# Minibinder substitutions against an Acidobacterium Hpt domain-containing protein

Target sequence: MALDDEKLATIQIKLDAIWKASKPALLERLATLESSCGEWLDHPENEDARQTAHDAAHKLAGVLGTFGLARGSQIASEIERIVSTPGHEPLPQMPHLLAELREMIVVKQ

Starting binder: SIEERRAAATKNTKLVIKLAALTIEVLAIVKPEEVPQTRKNFGAVVDMLSDGLPKEKRDALAKLFNDSVDKVIEKAKQ

The two are predicted to dock like this:
Amino acid sequence: MALDDEKLATIQIKLDAIWKASKPALLERLATLESSCGEWLDHPENEDARQTAHDAAHKLAGVLGTFGLARGSQIASEIERIVSTPGHEPLPQMPHLLAELREMIVVKQ
Amino acid sequence: SIEERRAAATKNTKLVIKLAALTIEVLAIVKPEEVPQTRKNFGAVVDMLSDGLPKEKRDALAKLFNDSVDKVIEKAKQ
Repeated sequence: MALDDEKLATIQIKLDAIWKASKPALLERLATLESSCGEWLDHPENEDARQTAHDAAHKLAGVLGTFGLARGSQIASEIERIVSTPGHEPLPQMPHLLAELREMIVVKQ
Repeated sequence: SIEERRAAATKNTKLVIKLAALTIEVLAIVKPEEVPQTRKNFGAVVDMLSDGLPKEKRDALAKLFNDSVDKVIEKAKQ
């Protein structure tokens, strides 16, 4: 127990370093999600935008979970759920979800 | 340059794969119920970091990830 906790803490330190290296790529993926969600909101019939948003949200949810941003991962999963159903109308809370997600990623050191 | 970015992406992806294997090795002993979600989360990071690489390299890194994680999970069953 205590030894395994120390190993996990050491792994967390290395993940923090990888976070710093990964943040530009993560922000690029977030920008893709924002752009594709915006296109889908304007044109709900645009299946390419919906699929792009789905893929970006899915991958962000996993990445954010790996780096300990549980709330960010939950937000990305909610966005993924919203965009998963063809023909599903965009929800009014989508812009708020995106803004909260960006804030959480930007603020993490 | 493109070549410098691709080299950094490969290096960072391989580091994440090593950390995933180490993390999952520990979790398989102390919190085995967390292994499936942790594997999924690390897989998402591997995909993100390798996204700009040619398909052949992305596939090779995905294979390396899966092989490395499969190996430590199988070891934990012994």

Every structure and binding effect described here is a computer prediction, not a measurement.

## K to E at position 18, V to Y at position 26

What do these substitutions do to the starting binder? They are predicted to boost binding, and this design becomes the current lead. The starting binder has no reliable placement, but now its Y26, on helix 1, rests against target D4, K7, L8 and I11. Binder E18 makes no lasting contact. The broad aromatic ring may supply an anchor, though neither substitution is tested alone.

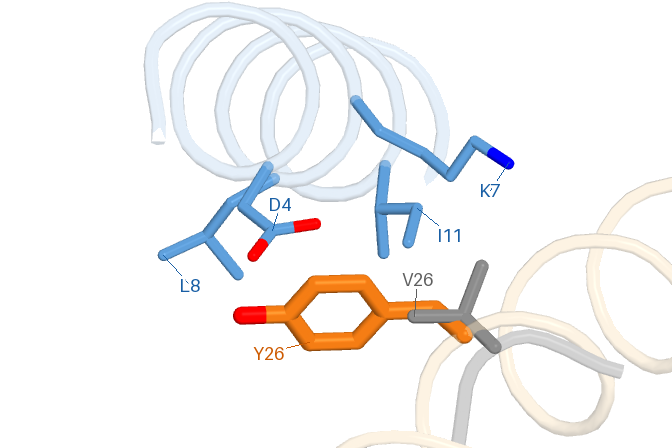
V (gray) to Y (orange) at binder position 26, with target D4, K7, L8 and I11 in blue. Each close-up shows one of several predicted models, with close polar atoms joined by dashes; the text goes by what most predictions agree on, which may be fewer bonds.

## A to E at position 44

How does an acidic side chain fare here on helix 2? Predicted affinity decreases sharply. Binder A44 lies against target G62 and V63, whereas E44 leaves the complex uncertain. Glycine lets a neighboring helix approach closely, probably leaving little room for glutamate.

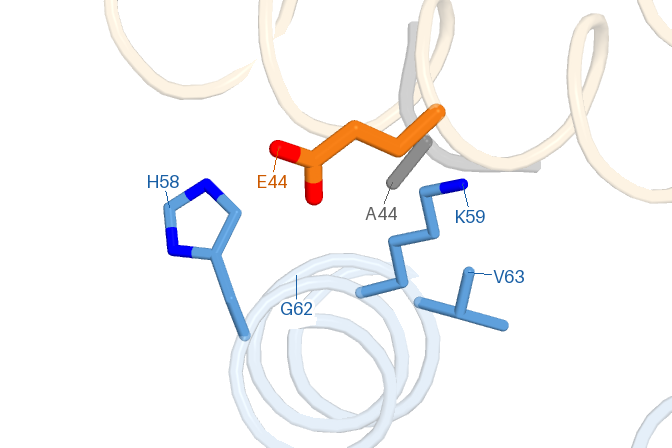
A to E at binder position 44, with target H58, K59, G62 and V63.

## V to I at position 16

What does one extra carbon do? It is predicted to weaken binding. Binder V16 meets target I18, and with isoleucine the binder has no dependable placement. The fit may already be snug.

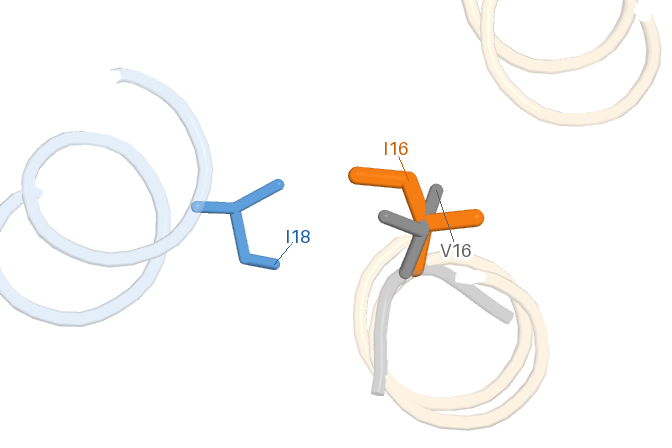
V to I at binder position 16, with target I18.

## L to N at position 22, F to E at position 42

What if two hydrophobic residues turn polar? The design is much less likely to bind, by the model. Binder L22 touches target I11, while binder F42 lies against target T66 and forms a backbone hydrogen bond to it. No convincing complex remains afterward. Lost nonpolar packing may be responsible, at either site or both.

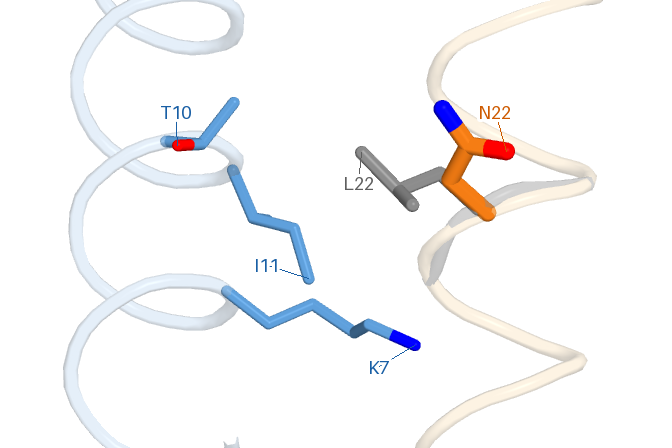
L to N at binder position 22, overlaid on the lead's pose, with target K7, T10 and I11.

## T to I at position 23, V to L at position 45, V to I at position 69

How do larger nonpolar side chains fare? The modelled interface deteriorates. Binder I23 sits against target I11, which T23 only grazes, but binder L22 shifts from target I11 to K14. Binder L45 keeps target V63 and F67 but loses T66. Binder Y26 and A44 lose target K7 and V63, respectively, while position 69 stays off the interface. The added bulk may unsettle the fit.

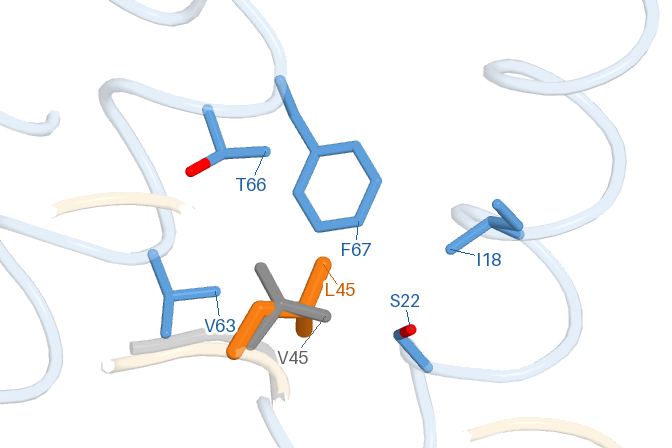
V to L at binder position 45, with target V63, T66 and F67.

## N to D at position 12, L to I at position 19, E to N at position 25

What follows from this helix 1 combination? It is predicted to diminish binding greatly, leaving no reliable arrangement. In the lead, binder L19 nestles among target I11, K14, L15 and I18, while binder N12 and E25 only brush target A21 and K7, respectively. Altered branching at position 19 is a plausible but unisolated cause.

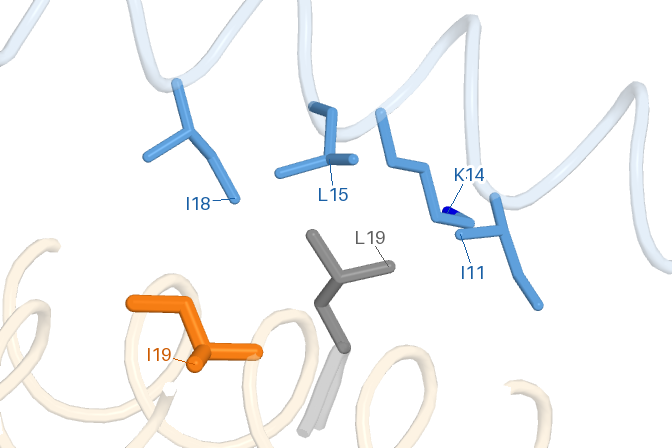
L to I at binder position 19, overlaid on the lead's pose, with target I11, K14, L15 and I18.

## V to L at position 16, A to G at position 44, L to I at position 49

Do these modest changes of shape matter? Predicted affinity decreases steeply. Binder V16 meets target I18, binder A44 meets target G62 and V63, and binder L49 meets target S22. The new design cannot be placed with confidence. Glycine may loosen helix 2, and the other side chains may fit poorly.

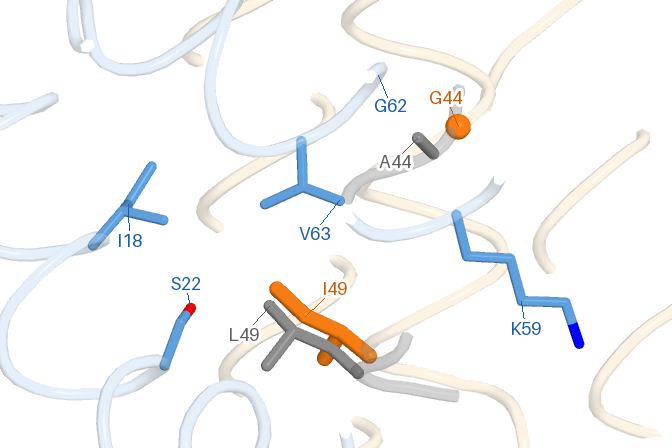
A to G at binder position 44 and L to I at position 49, with target I18, S22, G62 and V63.

## N to L at position 12

What happens when this polar residue becomes hydrophobic? Predicted affinity increases, making this the current lead. Binder N12 scarcely reaches target A21, but L12 settles against both A21 and I18. Leucine probably covers this nonpolar patch better than an amide can.

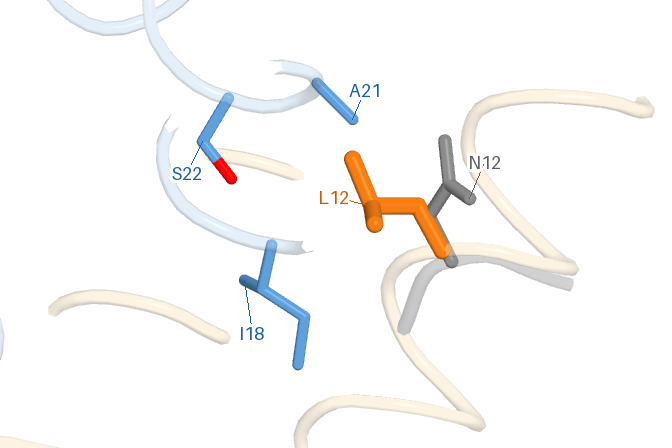
N to L at binder position 12, with target I18, A21 and S22.

## M to V at position 48

How does a short, branched residue compare with methionine? It is predicted to weaken binding. Binder M48 spans target A25, L26, R29 and V63, while V48 retains only A25 and V63. Binder L22 also loses target K7. Valine seems to lack the necessary reach.

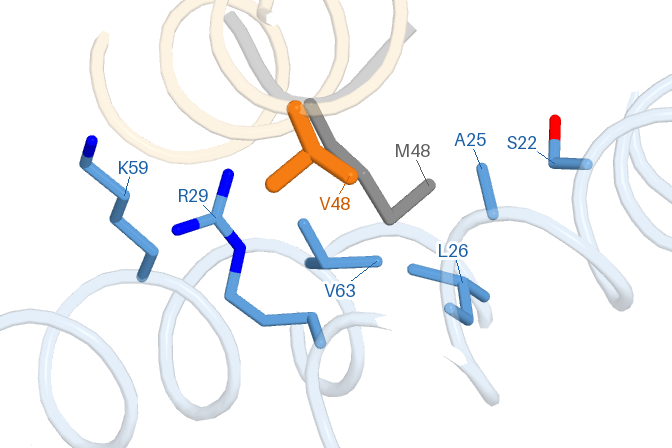
M to V at binder position 48, with target A25, L26, R29 and V63.

## V to T at position 30, F to M at position 42

What does this pair do? It is predicted to strengthen binding, and both substitutions join the current lead. Binder M42 keeps the packing and backbone hydrogen bond that F42 makes with target T66, and position 30 has no stable contact either way. Binder L22 moves from target K7 to K14, binder Y26 picks up target I11, and binder E25 loses a salt bridge to target K7. Helix 1 may sit better, but the contacts do not show which substitution helps.

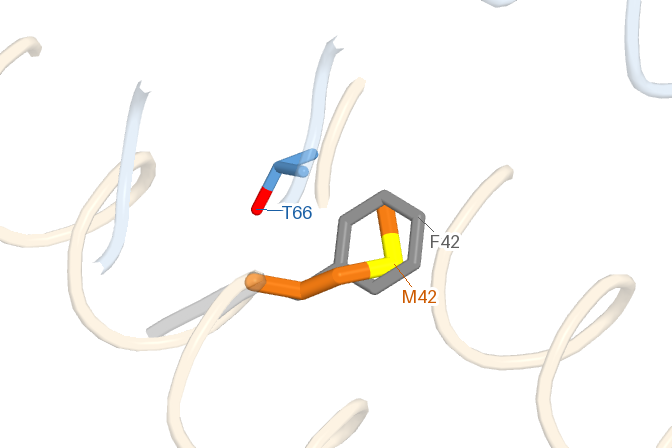
F to M at binder position 42, with target T66.

## Y to L at position 26, A to S at position 44

What if one site loses a ring and another gains a hydroxyl? The modelled interface deteriorates. Binder Y26 covers target D4, L8 and I11, whereas L26 reaches only L8. Binder L22 loses target K14, and S44 keeps alanine's contact with target G62. Reduced coverage probably matters, though serine may contribute.

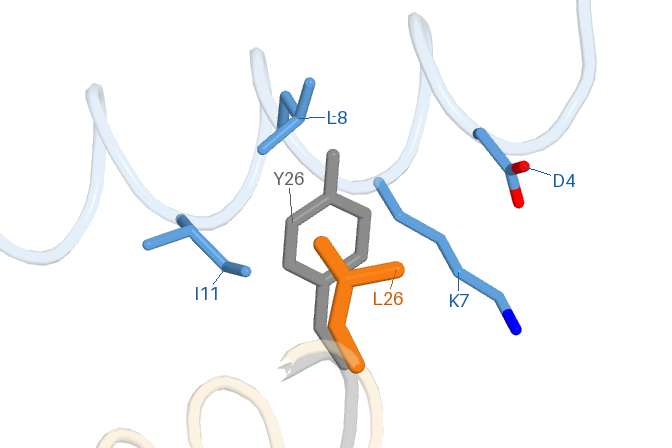
Y to L at binder position 26, with target D4, K7, L8 and I11.

## L to F at position 12, E to D at position 25

How do an added ring and a shorter acid fare? Predicted affinity decreases markedly. Binder F12 touches target I18 and A21 just as L12 does, and neither acid holds a target contact. Binder L49 loses target S22, possibly through crowding, but the contacts do not fully explain so large a drop.

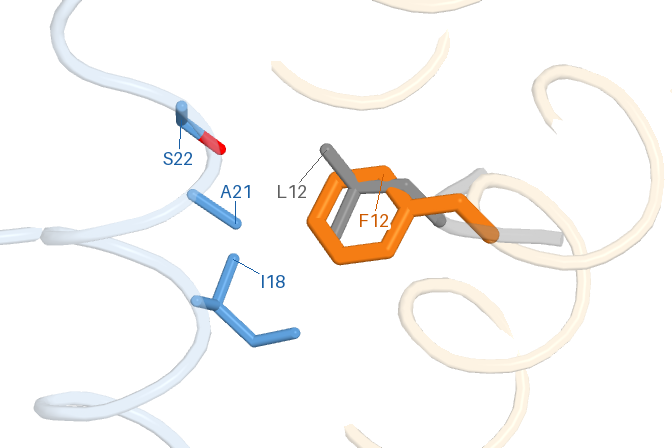
L to F at binder position 12, with target I18, A21 and S22.

## Y to M at position 26, M to F at position 48, D to W at position 51

What comes of redistributing the aromatic residues? The design is far less likely to bind, by the model, and its placement becomes uncertain. In the lead, binder Y26 covers target D4, L8 and I11, binder M48 meets target A25, L26 and V63, and binder D51 skims target R29. Removing one ring may cost an anchor, while adding others may crowd helix 2.

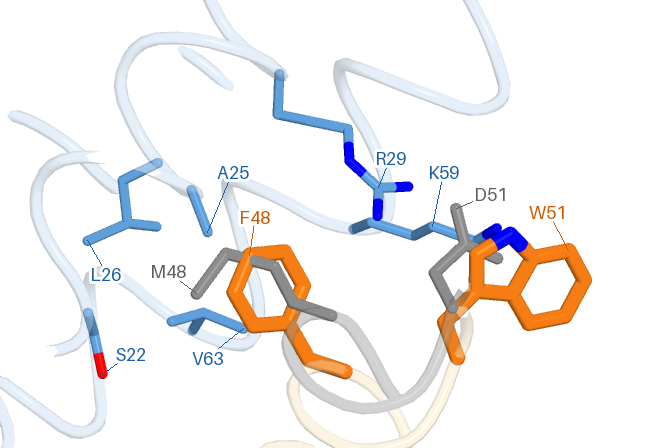
M to F at binder position 48 and D to W at position 51, with target A25, L26, R29 and V63.

## A to S at position 44

What does serine do alone? It is predicted to diminish binding. Both residues touch target G62, so the contacts offer no explanation. A hydroxyl may be costly to bury in such close quarters.

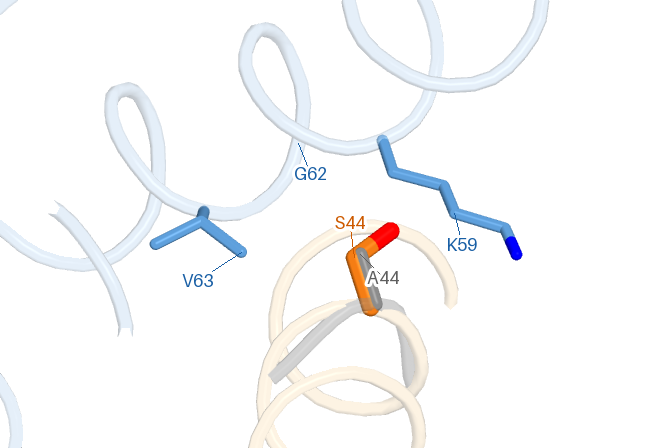
A to S at binder position 44, with target K59, G62 and V63.

## A to Q at position 44

How does a long, neutral side chain compare? Predicted affinity decreases sharply. Binder A44 rests on target G62, but Q44 yields no trustworthy complex. Since glutamate behaves similarly, size appears to matter more than charge.

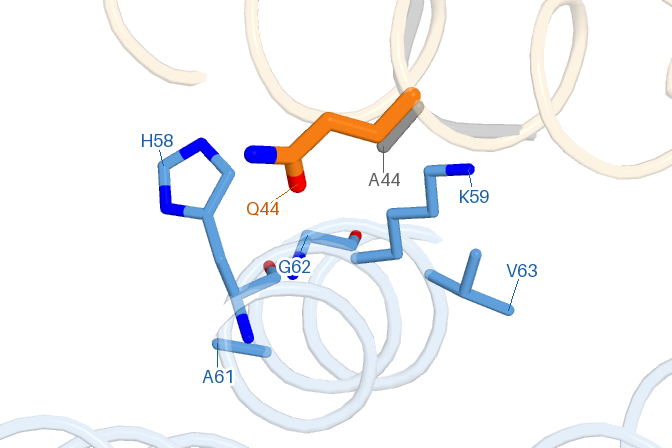
A to Q at binder position 44, overlaid on the lead's pose, with target K59, G62 and V63.

## M to V at position 48, alongside M42

How does valine fare in the current lead? It is predicted to weaken binding severely. Binder V48 keeps target A25 and V63 but trades L26 for R29, while binder A44 gains target K59. Both valine designs lose target L26, suggesting that reaching it matters.

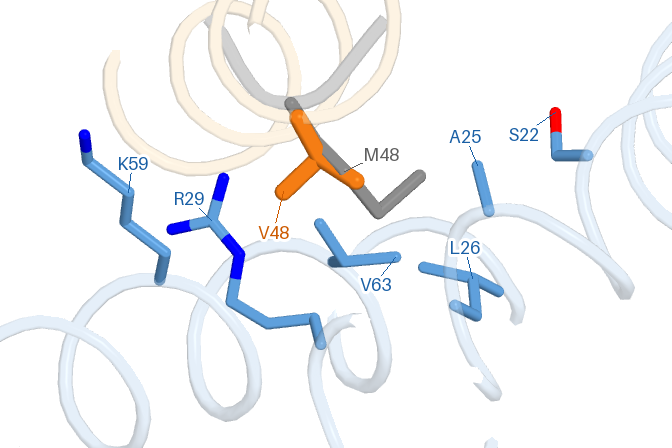
M to V at binder position 48, with target A25, L26, R29 and V63.

## L to I at position 19, E to R at position 25, L to F at position 49

What if branching, charge and bulk change together? The modelled interface deteriorates greatly. Binder I19 keeps target K14, L15 and I18 but loses I11. Binder Y26 also loses target I11, and binder L22 loses target K14. Binder F49 adds target I18 to its S22 contact, while position 25 remains unengaged. Looser helix 1 packing may be the cause, though no substitution is isolated.

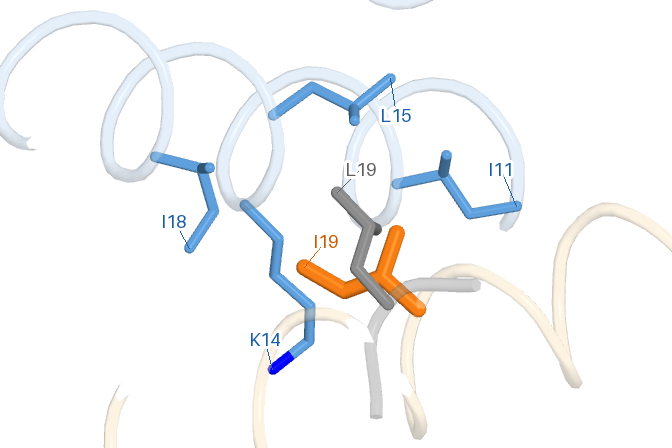
L to I at binder position 19, with target I11, K14, L15 and I18.

## L to D at position 15, L to E at position 22, A to S at position 44

What do two acids and a serine do together? They are predicted to boost binding, and all enter the current lead. Binder E22 replaces leucine's packing against target K14 with a salt bridge. Binder position 15 still only grazes target I18, and position 44 still meets target G62. The charge pair plausibly offsets serine, which is unfavorable alone, but D15 may also contribute.

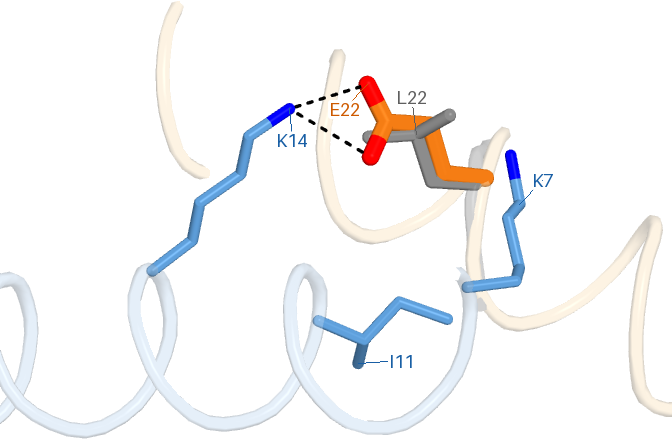
L to E at binder position 22, with target K7, I11 and K14.

## The resulting binder

Best design overall: SIEERRAAATKLTKDVIELAAETIEYLAITKPEEVPQTRKNMGSVVDMLSDGLPKEKRDALAKLFNDSVDKVIEKAKQ

It carries L12, D15, E18, E22, Y26, T30, M42 and S44. By the model, it is far more likely to bind than the starting binder, and its interface is confidently predicted.

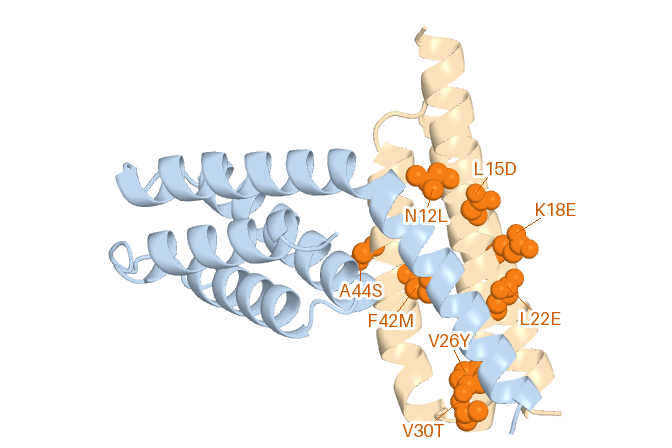
The final complex, with the target pale blue, the binder pale orange and substituted side chains as orange spheres.

## What this target wants from a binder

On binder helix 1, the predictions favor nonpolar L12, V16 and L19 along the target stretch from I11 to A21, with a broad Y26 ring over target L8 and I11. Acidic E22 appears to suit target K14.

On helix 2, they favor long, flexible M48 reaching target L26, and a small residue at position 44 facing target G62, with alanine preferred to serine. In the final model, binder N41 and M42 form backbone hydrogen bonds to target T66, binder V45 covers target V63, T66 and F67, and binder L49 meets target S22. Binder D47 forms salt bridges with target R29 and K59, although neither it nor N41 is ever varied.

The predictions argue against long side chains at binder position 44, valine at 48 and isoleucine at 16. Isoleucine at 19, phenylalanine at 12 and removal of the ring at 26 also look unfavorable, but that evidence comes only from combined substitutions.